The target, an ACT domain-containing protein from Abyssisolibacter fermentans: MQKTIKAQLKNGLDSLVRVTNILRKKEFNIKDISMTSTSNRCCSDLIITIYENEGLGVKQVINQMEKIIDIYEIREVN

The starting binder, a nanobody: QVQLVETGGGLVQPGGSLRLSCTASGFDFSEKRMTWYRQAPGKQRELVAVILDDGTSTNYTDSVRGRFTISRDNTKNMVYLQMNSLKPEDTAVYYCNVVYNYSWGQGTQVTVSS

Co-folded model of the target and the binder:
């Protein structure tokens, strides 16, 4: 089953590196990751789609992303 | 059920100070980040400040950096916003929040006017 998460990144590339490192270490099954810069230099749109397994789901991804200060408005979307 | 109750708003003159409080219940407060948002009339709700569960990692929107301080007390399930050097553009309803798409409280009105 696929689940999608959206968030806002401050310091785009640095924040993306931190997110992808956590996803790699925790062995989440990633379908897509996109970061799109906005005309607002401080923020980028992050979209992550995962294949959800028992024990490795959207809730766990959100909990990990919440530990990173420069990631904002973290939410599951349908 | 998650409940968030904001207090401490009021009317102040430019250059004044206010301290906002948020009482949180219905979730594991000590494990969650807490965020202050504000919404001025006719504008979208915007982030003001965030504090992680460790109580020390914080960040602020640029327009309030150096003037506002977010803090939390995990023993009382409370988050605070100390607002100094207030400006008319800080006028808004202020909300605390734990999950962006979850429920929102009523907020507390801050009005900065001469």
């Amino acid at each position: 089953m696929q689940k999608t998460i959206k968030a806002q990144l401050k310091n785009g590339l640095d924040s993306l590196v931190r997110v992808t490192n956590i996803l790699r270490k925790k062995e989440f099954n990633i379908k897509d990751i996109s970061m799109t810069s906005t005309s607002n230099r401080c923020c980028s749109d992050l979209i992550i789609t995962i294949y959800e397994n028992e024990g490795l789901g959207v809730k766990q991804v959100i909990n990990q992303m919440e530990k990173i200060i420069d990631i904002y408005e973290i939410r599951e979307v349908n | 059920q998650v409940q968030l109750v904001e207090t401490g708003g009021g009317l102040v003159q430019p250059g004044g100070s206010l301290r906002l409080s948020c009482t949180a219940s219905g979730f594991d407060f000590s494990e969650k980040r807490m965020t202050w948002y504000r919404q001025a009339p006719g504008k979208q709700r915007e982030l003001v400040a965030v504090i992680l569960d460790d109580g020390t990692s914080t960040n602020y929107t640029d327009s309030v950096r150096g003037r506002f301080t977010i803090s939390r007390d995990n023993t009382k399930n409370m988050v605070y916003l100390q607002m100094n050097s207030l400006k008319p553009e800080d006028t808004a309803v202020y909300y605390c929040n734990v999950v962006y798409n979850y429920s929102w409280g009523q907020g507390t009105q801050v009005t900065v006017s001469s």

The site centres on the target helix bearing Glu66 and the loop that follows. Binder Arg33, in CDR1, hydrogen-bonds to the backbone of target Glu66, Ile68 and Ile71. CDR2 covers target Ile69 and Tyr72, while CDR3 rests against target Glu73 and Arg75.

Numbering is sequential along each chain, not an antibody scheme. All structures and binding changes here are computed, not measured. Each mutant is made from and compared with the current lead, initially the starting binder.

## Positions 33 and 50

What happens to affinity on mutating arginine 33 to glutamine and valine 50 to tyrosine? Predicted affinity falls sharply, and no reliable pose emerges. Glutamine may not reach the target backbone as arginine does, and tyrosine may crowd target Tyr72.

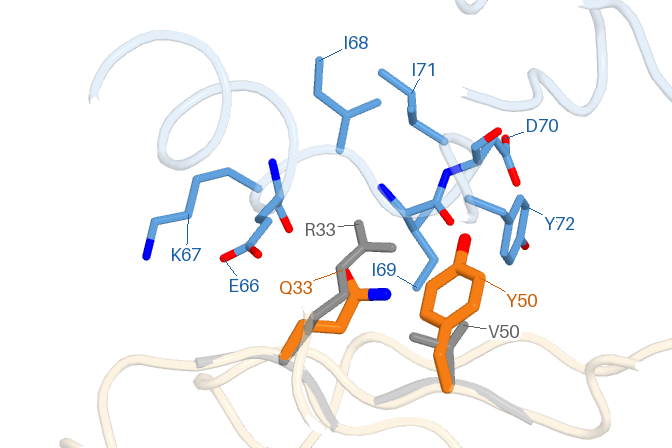
Arginine 33 to glutamine and valine 50 to tyrosine, overlaid on the earlier pose, with old side chains gray, new ones orange and target residues, including Glu66 and Tyr72, blue. The close-ups each come from a single predicted structure, whose polar contacts are dashed; the text goes by what most predictions agree on, which may be fewer bonds.

## Positions 31 and 33

Should I worry about glutamate 31 to glycine with arginine 33 to phenylalanine? Yes, binding is predicted to worsen greatly, with no trustworthy placement. Binder Glu31 only grazes target Lys67, so suspicion falls on phenylalanine, whose ring cannot replace arginine's hydrogen bonds.

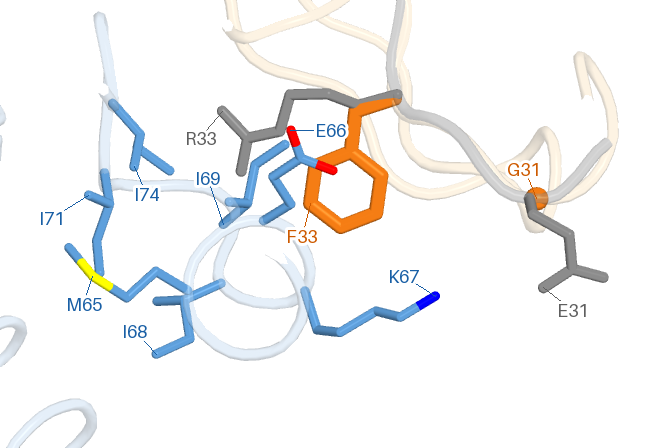
Glutamate 31 to glycine and arginine 33 to phenylalanine, overlaid on the earlier pose near target Glu66 and Lys67.

## Positions 33 and 100

Should I expect a boost from arginine 33 to glutamine and tyrosine 100 to methionine? No, expect a steep decline. The pose is uncertain, but losing arginine's bonds is again a plausible cause, perhaps compounded by removing the ring against target Glu73 and Arg75.

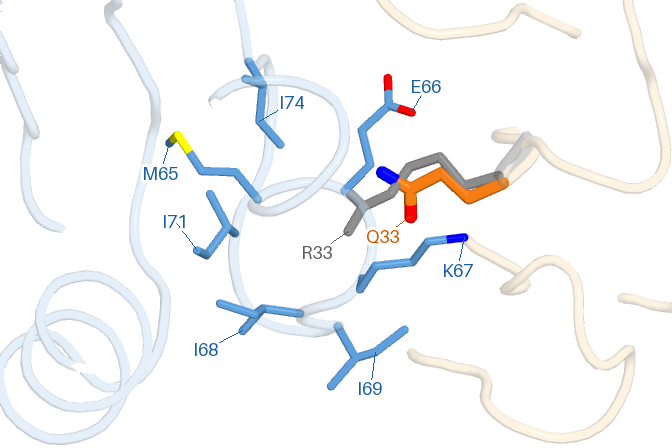
Arginine 33 to glutamine, overlaid on the earlier pose near target Glu66, Ile68 and Ile71.

## Positions 50 and 98

Is valine 50 to serine with valine 98 to isoleucine favourable or unfavourable? Strongly unfavourable in the prediction, which finds no convincing pose. Small, polar serine probably covers target Tyr72 poorly, though enlarging binder Val98, which only brushes target Glu66, could also hurt.

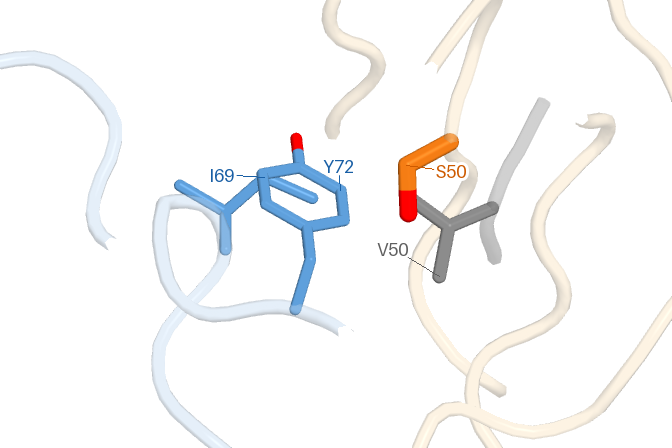
Valine 50 to serine, beside target Ile69 and Tyr72.

## Positions 50 and 59

Do valine 50 to isoleucine and asparagine 59 to aspartate weaken or strengthen the grip? They strengthen the predicted grip, and this mutant becomes the current lead.

The larger Ile50 reaches target Ile69 as well as Tyr72. Binder Asp59 gives up a hydrogen bond to target Asp70, but its negative charge forms a salt bridge with target Lys10. Either mutation could help, as could new CDR3 contacts with target Lys59, Ile62 and Glu76.

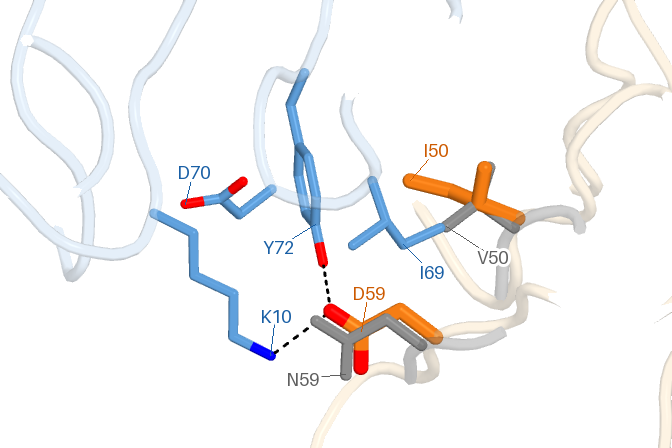
Valine 50 to isoleucine and asparagine 59 to aspartate, with target Lys10, Ile69, Asp70 and Tyr72.

## Positions 31 and 59

How does affinity respond to glutamate 31 to lysine and aspartate 59 to asparagine? Computed affinity falls. Neutral asparagine keeps its contacts with target Ile69 and Tyr72 but loses the salt bridge. That suggests the charge matters, although placing lysine near target Lys67 may also cost something.

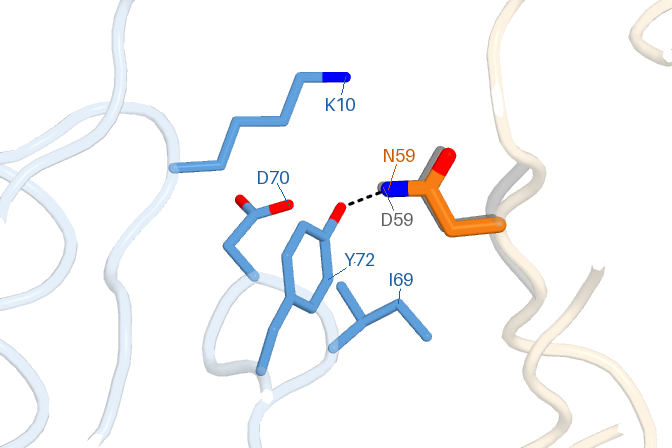
Aspartate 59 to asparagine, near target Lys10, Ile69 and Tyr72.

## Positions 32 and 100

Might lysine 32 to histidine and tyrosine 100 to alanine wreck binding? No, they are predicted to enhance it, and both join the current lead.

Histidine trades a salt bridge with target Glu66 for a hydrogen bond and packing there. Alanine keeps contact with target Ile62 but leaves target Lys59 and Glu76. Meanwhile, binder Arg33 adds a backbone hydrogen bond to target Glu66, binder Ser57 meets target Ile69, and binder Val99 meets target Ile74. Perhaps shedding bulk lets the surfaces settle closer.

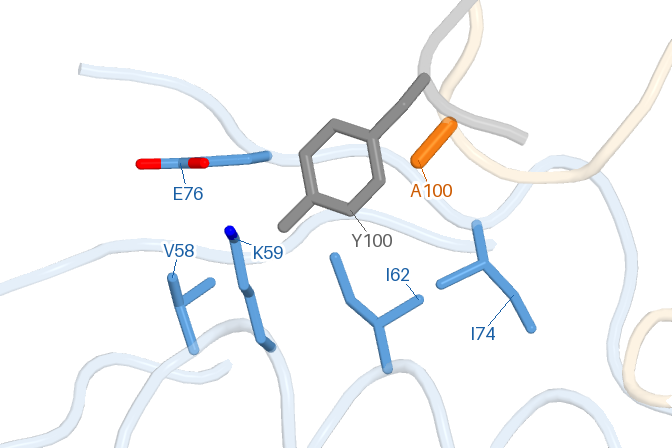
Tyrosine 100 to alanine, among target Lys59, Ile62, Ile74 and Glu76.

## Positions 31 and 52

Will glutamate 31 to isoleucine and leucine 52 to serine boost binding? No, expect a large decline. Binder position 31 stays peripheral, but serine hardly reaches target Ile69, where leucine lay against both it and target Lys67. Binder Arg33 and Asp59 also lose contacts, suggesting that leucine's hydrophobic bulk supports its neighbours.

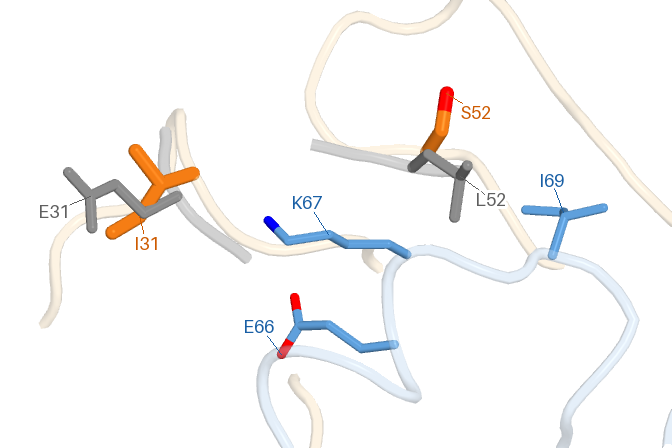
Glutamate 31 to isoleucine and leucine 52 to serine, facing target Glu66, Lys67 and Ile69.

## Positions 32 and 57

Are histidine 32 to glycine and serine 57 to phenylalanine favourable? They are computed to be very unfavourable, without a dependable pose. Glycine removes a side chain holding target Glu66, and phenylalanine may be too bulky beside target Ile69.

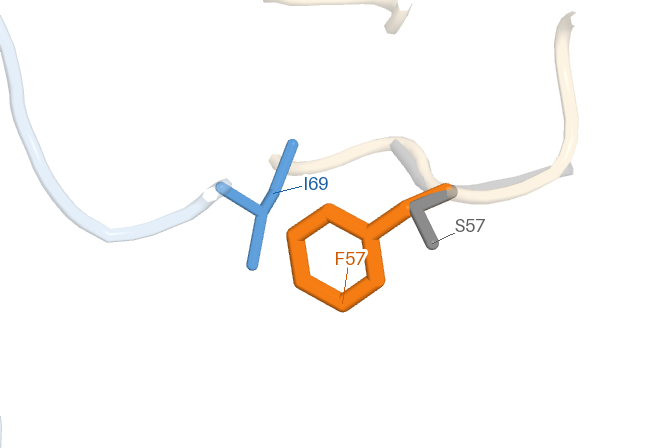
Serine 57 to phenylalanine, overlaid on the earlier pose beside target Ile69.

## Positions 33 and 50 again

Does the grip tighten or loosen with arginine 33 to tyrosine and isoleucine 50 to proline? The modelled grip loosens drastically, leaving the placement unclear. Tyrosine probably cannot reproduce arginine's hydrogen bonds, while proline may distort the strand facing target Ile69 and Tyr72.

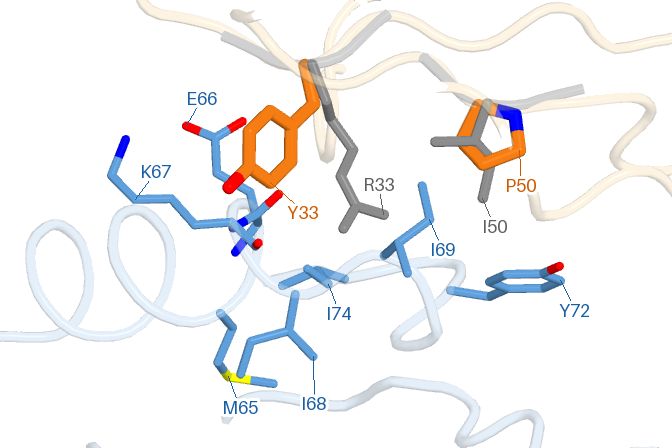
Arginine 33 to tyrosine and isoleucine 50 to proline, overlaid on the earlier pose near target Glu66, Ile69 and Tyr72.

## Positions 52 and 99

What do leucine 52 to phenylalanine and valine 99 to alanine do to affinity? Predicted affinity plunges, and no credible complex results. The rigid ring may fit badly against target Lys67 and Ile69, and alanine offers less surface to target Ile62 and Ile74.

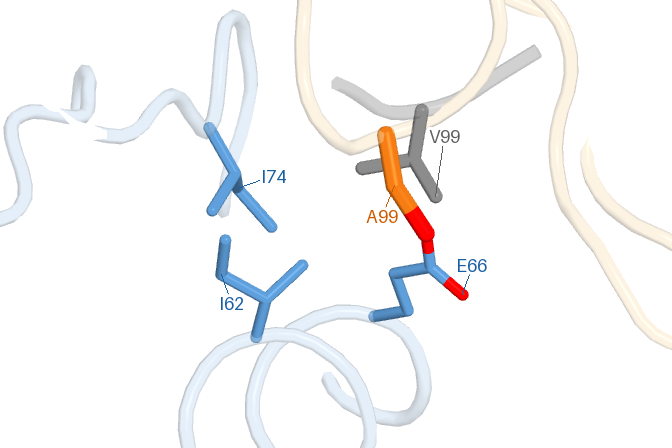
Valine 99 to alanine, facing target Ile62, Glu66 and Ile74.

## Positions 33 and 102

Are arginine 33 to glutamate and tyrosine 102 to methionine cause for concern? Yes, predicted binding is far worse, with no settled pose. Negative glutamate likely repels target Glu66 and the nearby backbone oxygens. The effect of replacing the tyrosine against target Arg75 cannot be separated out.

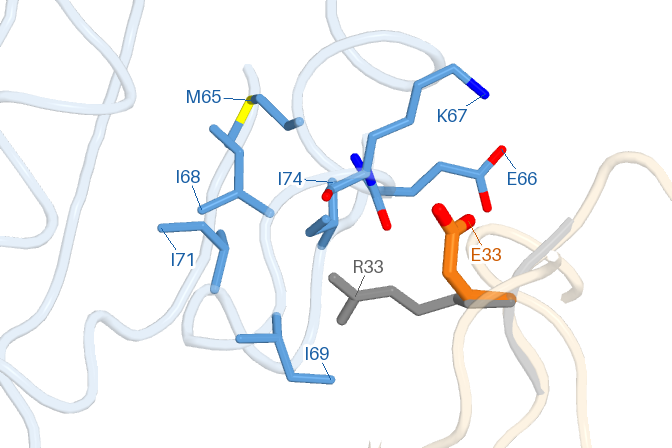
Arginine 33 to glutamate, overlaid on the earlier pose near target Glu66, Ile68 and Ile71.

## Positions 32 and 58

Can I expect a gain from histidine 32 to glycine and threonine 58 to isoleucine? No, expect much weaker binding. Glycine scarcely contacts target Glu66, and binder Arg33 and Ser57 lose contacts too, although binder Glu31 gains a backbone hydrogen bond to target Lys67. Either residue at binder position 58 only skims target Ile69, making glycine the likelier culprit.

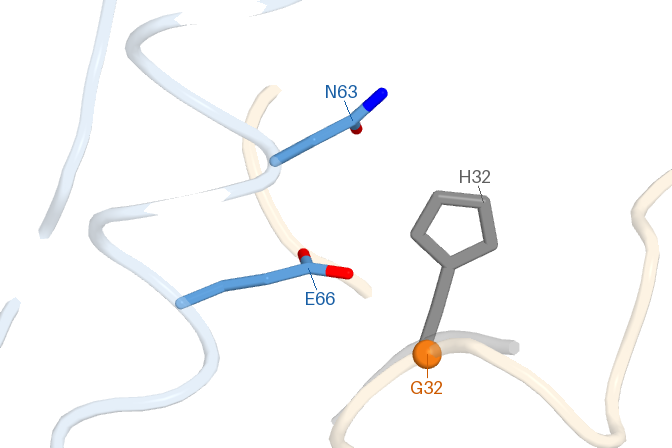
Histidine 32 to glycine, near target Asn63 and Glu66.

## Positions 99 and 102

Is valine 99 to alanine with tyrosine 102 to valine helpful or harmful? Very harmful to predicted binding. Binder Ala99 no longer reaches target Ile62 or Ile74, binder Val102 leaves target Arg75, and CDR1 loses some contact with target Glu66. Lost hydrophobic packing is a plausible explanation.

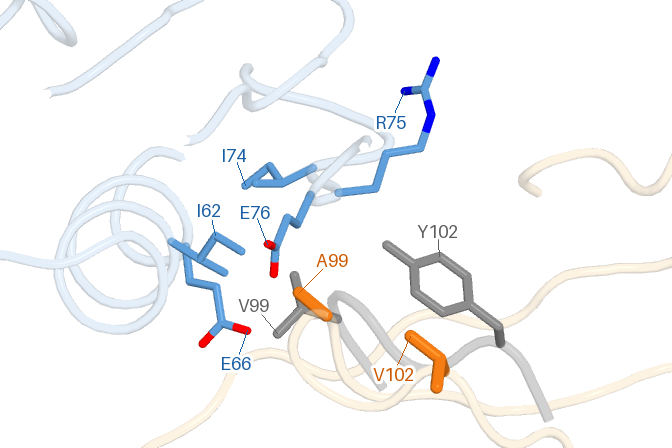
Valine 99 to alanine and tyrosine 102 to valine, with target Ile62, Ile74 and Arg75.

## Positions 28 and 102

Do aspartate 28 to glutamate and tyrosine 102 to proline weaken or strengthen the hold? They strengthen the computed hold, and both enter the current lead.

Neither new residue steadily touches the target. Packing against target Arg75 goes, as does binder Leu52's against target Lys67, but binder Ala100 gains a backbone-to-backbone hydrogen bond with target Ile74. Proline may shape CDR3 for that bond, though its effect is not isolated.

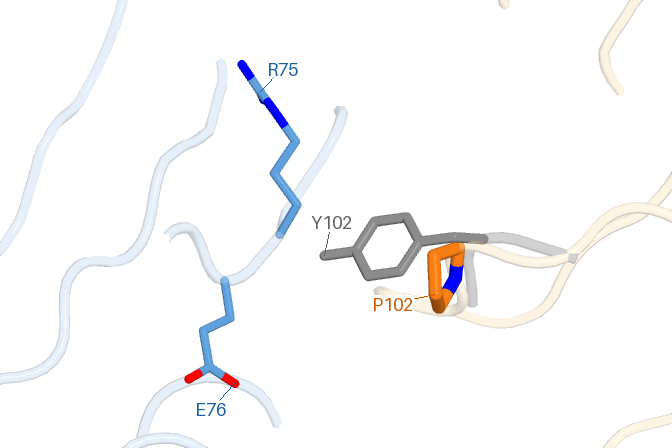
Tyrosine 102 to proline, near target Arg75 and Glu76.

## Positions 56 and 58

What happens with threonine 56 to serine and threonine 58 to isoleucine? Predicted affinity holds about steady, so the current lead stays. Binder position 56 still makes no lasting contact and 58 still only grazes target Ile69. Binder Leu52 regains target Lys67 without evident benefit.

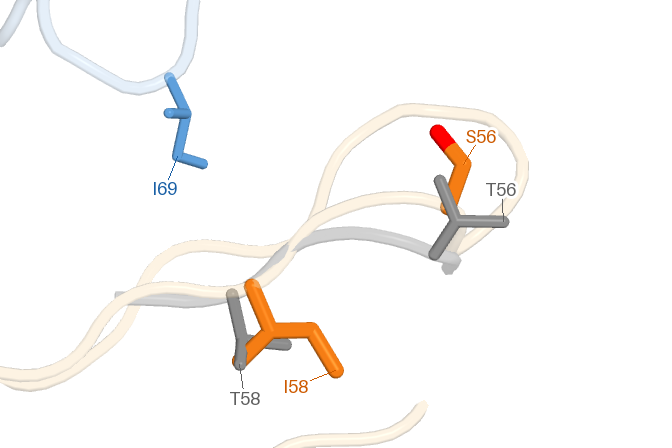
Threonine 56 to serine and threonine 58 to isoleucine, with target Ile69.

## What the target wants

The best design, predicted to bind far better than the start: QVQLVETGGGLVQPGGSLRLSCTASGFEFSEHRMTWYRQAPGKQRELVAIILDDGTSTDYTDSVRGRFTISRDNTKNMVYLQMNSLKPEDTAVYYCNVVANPSWGQGTQVTVSS

It carries Glu28, His32, Ile50, Asp59, Ala100 and Pro102, and its modelled interface is moderately confident. These mutations arrive in pairs, so individual credit remains an inference.

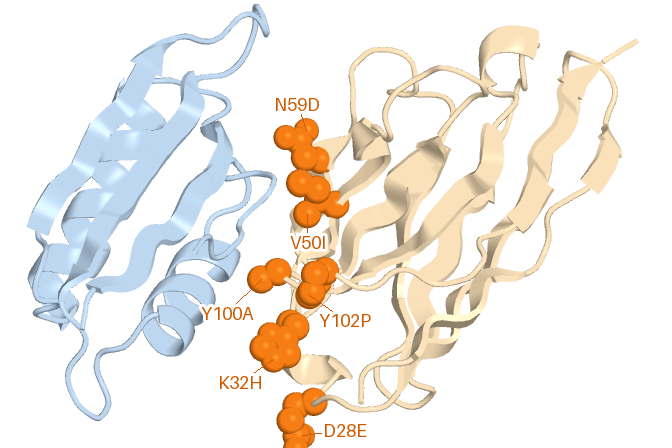
The final complex, with the target pale blue, the binder pale orange and side chains that differ from the start as orange spheres.

In CDR1, the predictions favour arginine at 33, donating hydrogen bonds to the target backbone, and histidine at 32, packing against and bonding to target Glu66. They favour hydrophobic binder residues Leu47, Ile50 and Leu52 over the patch formed by target Ile69 and Tyr72, with small binder Ser57 alongside and binder Asp59 pairing with target Lys10. In CDR3, they favour Val99 against target Ile62 and Ile74, and a small Ala100 whose backbone meets the target's, possibly helped by binder Pro102.

They argue against replacing binder Arg33, putting glycine at 32, serine or proline at 50, or serine at 52, and shrinking Val99. Bulky aromatic rings at binder positions 50, 52 and 57 also look best avoided.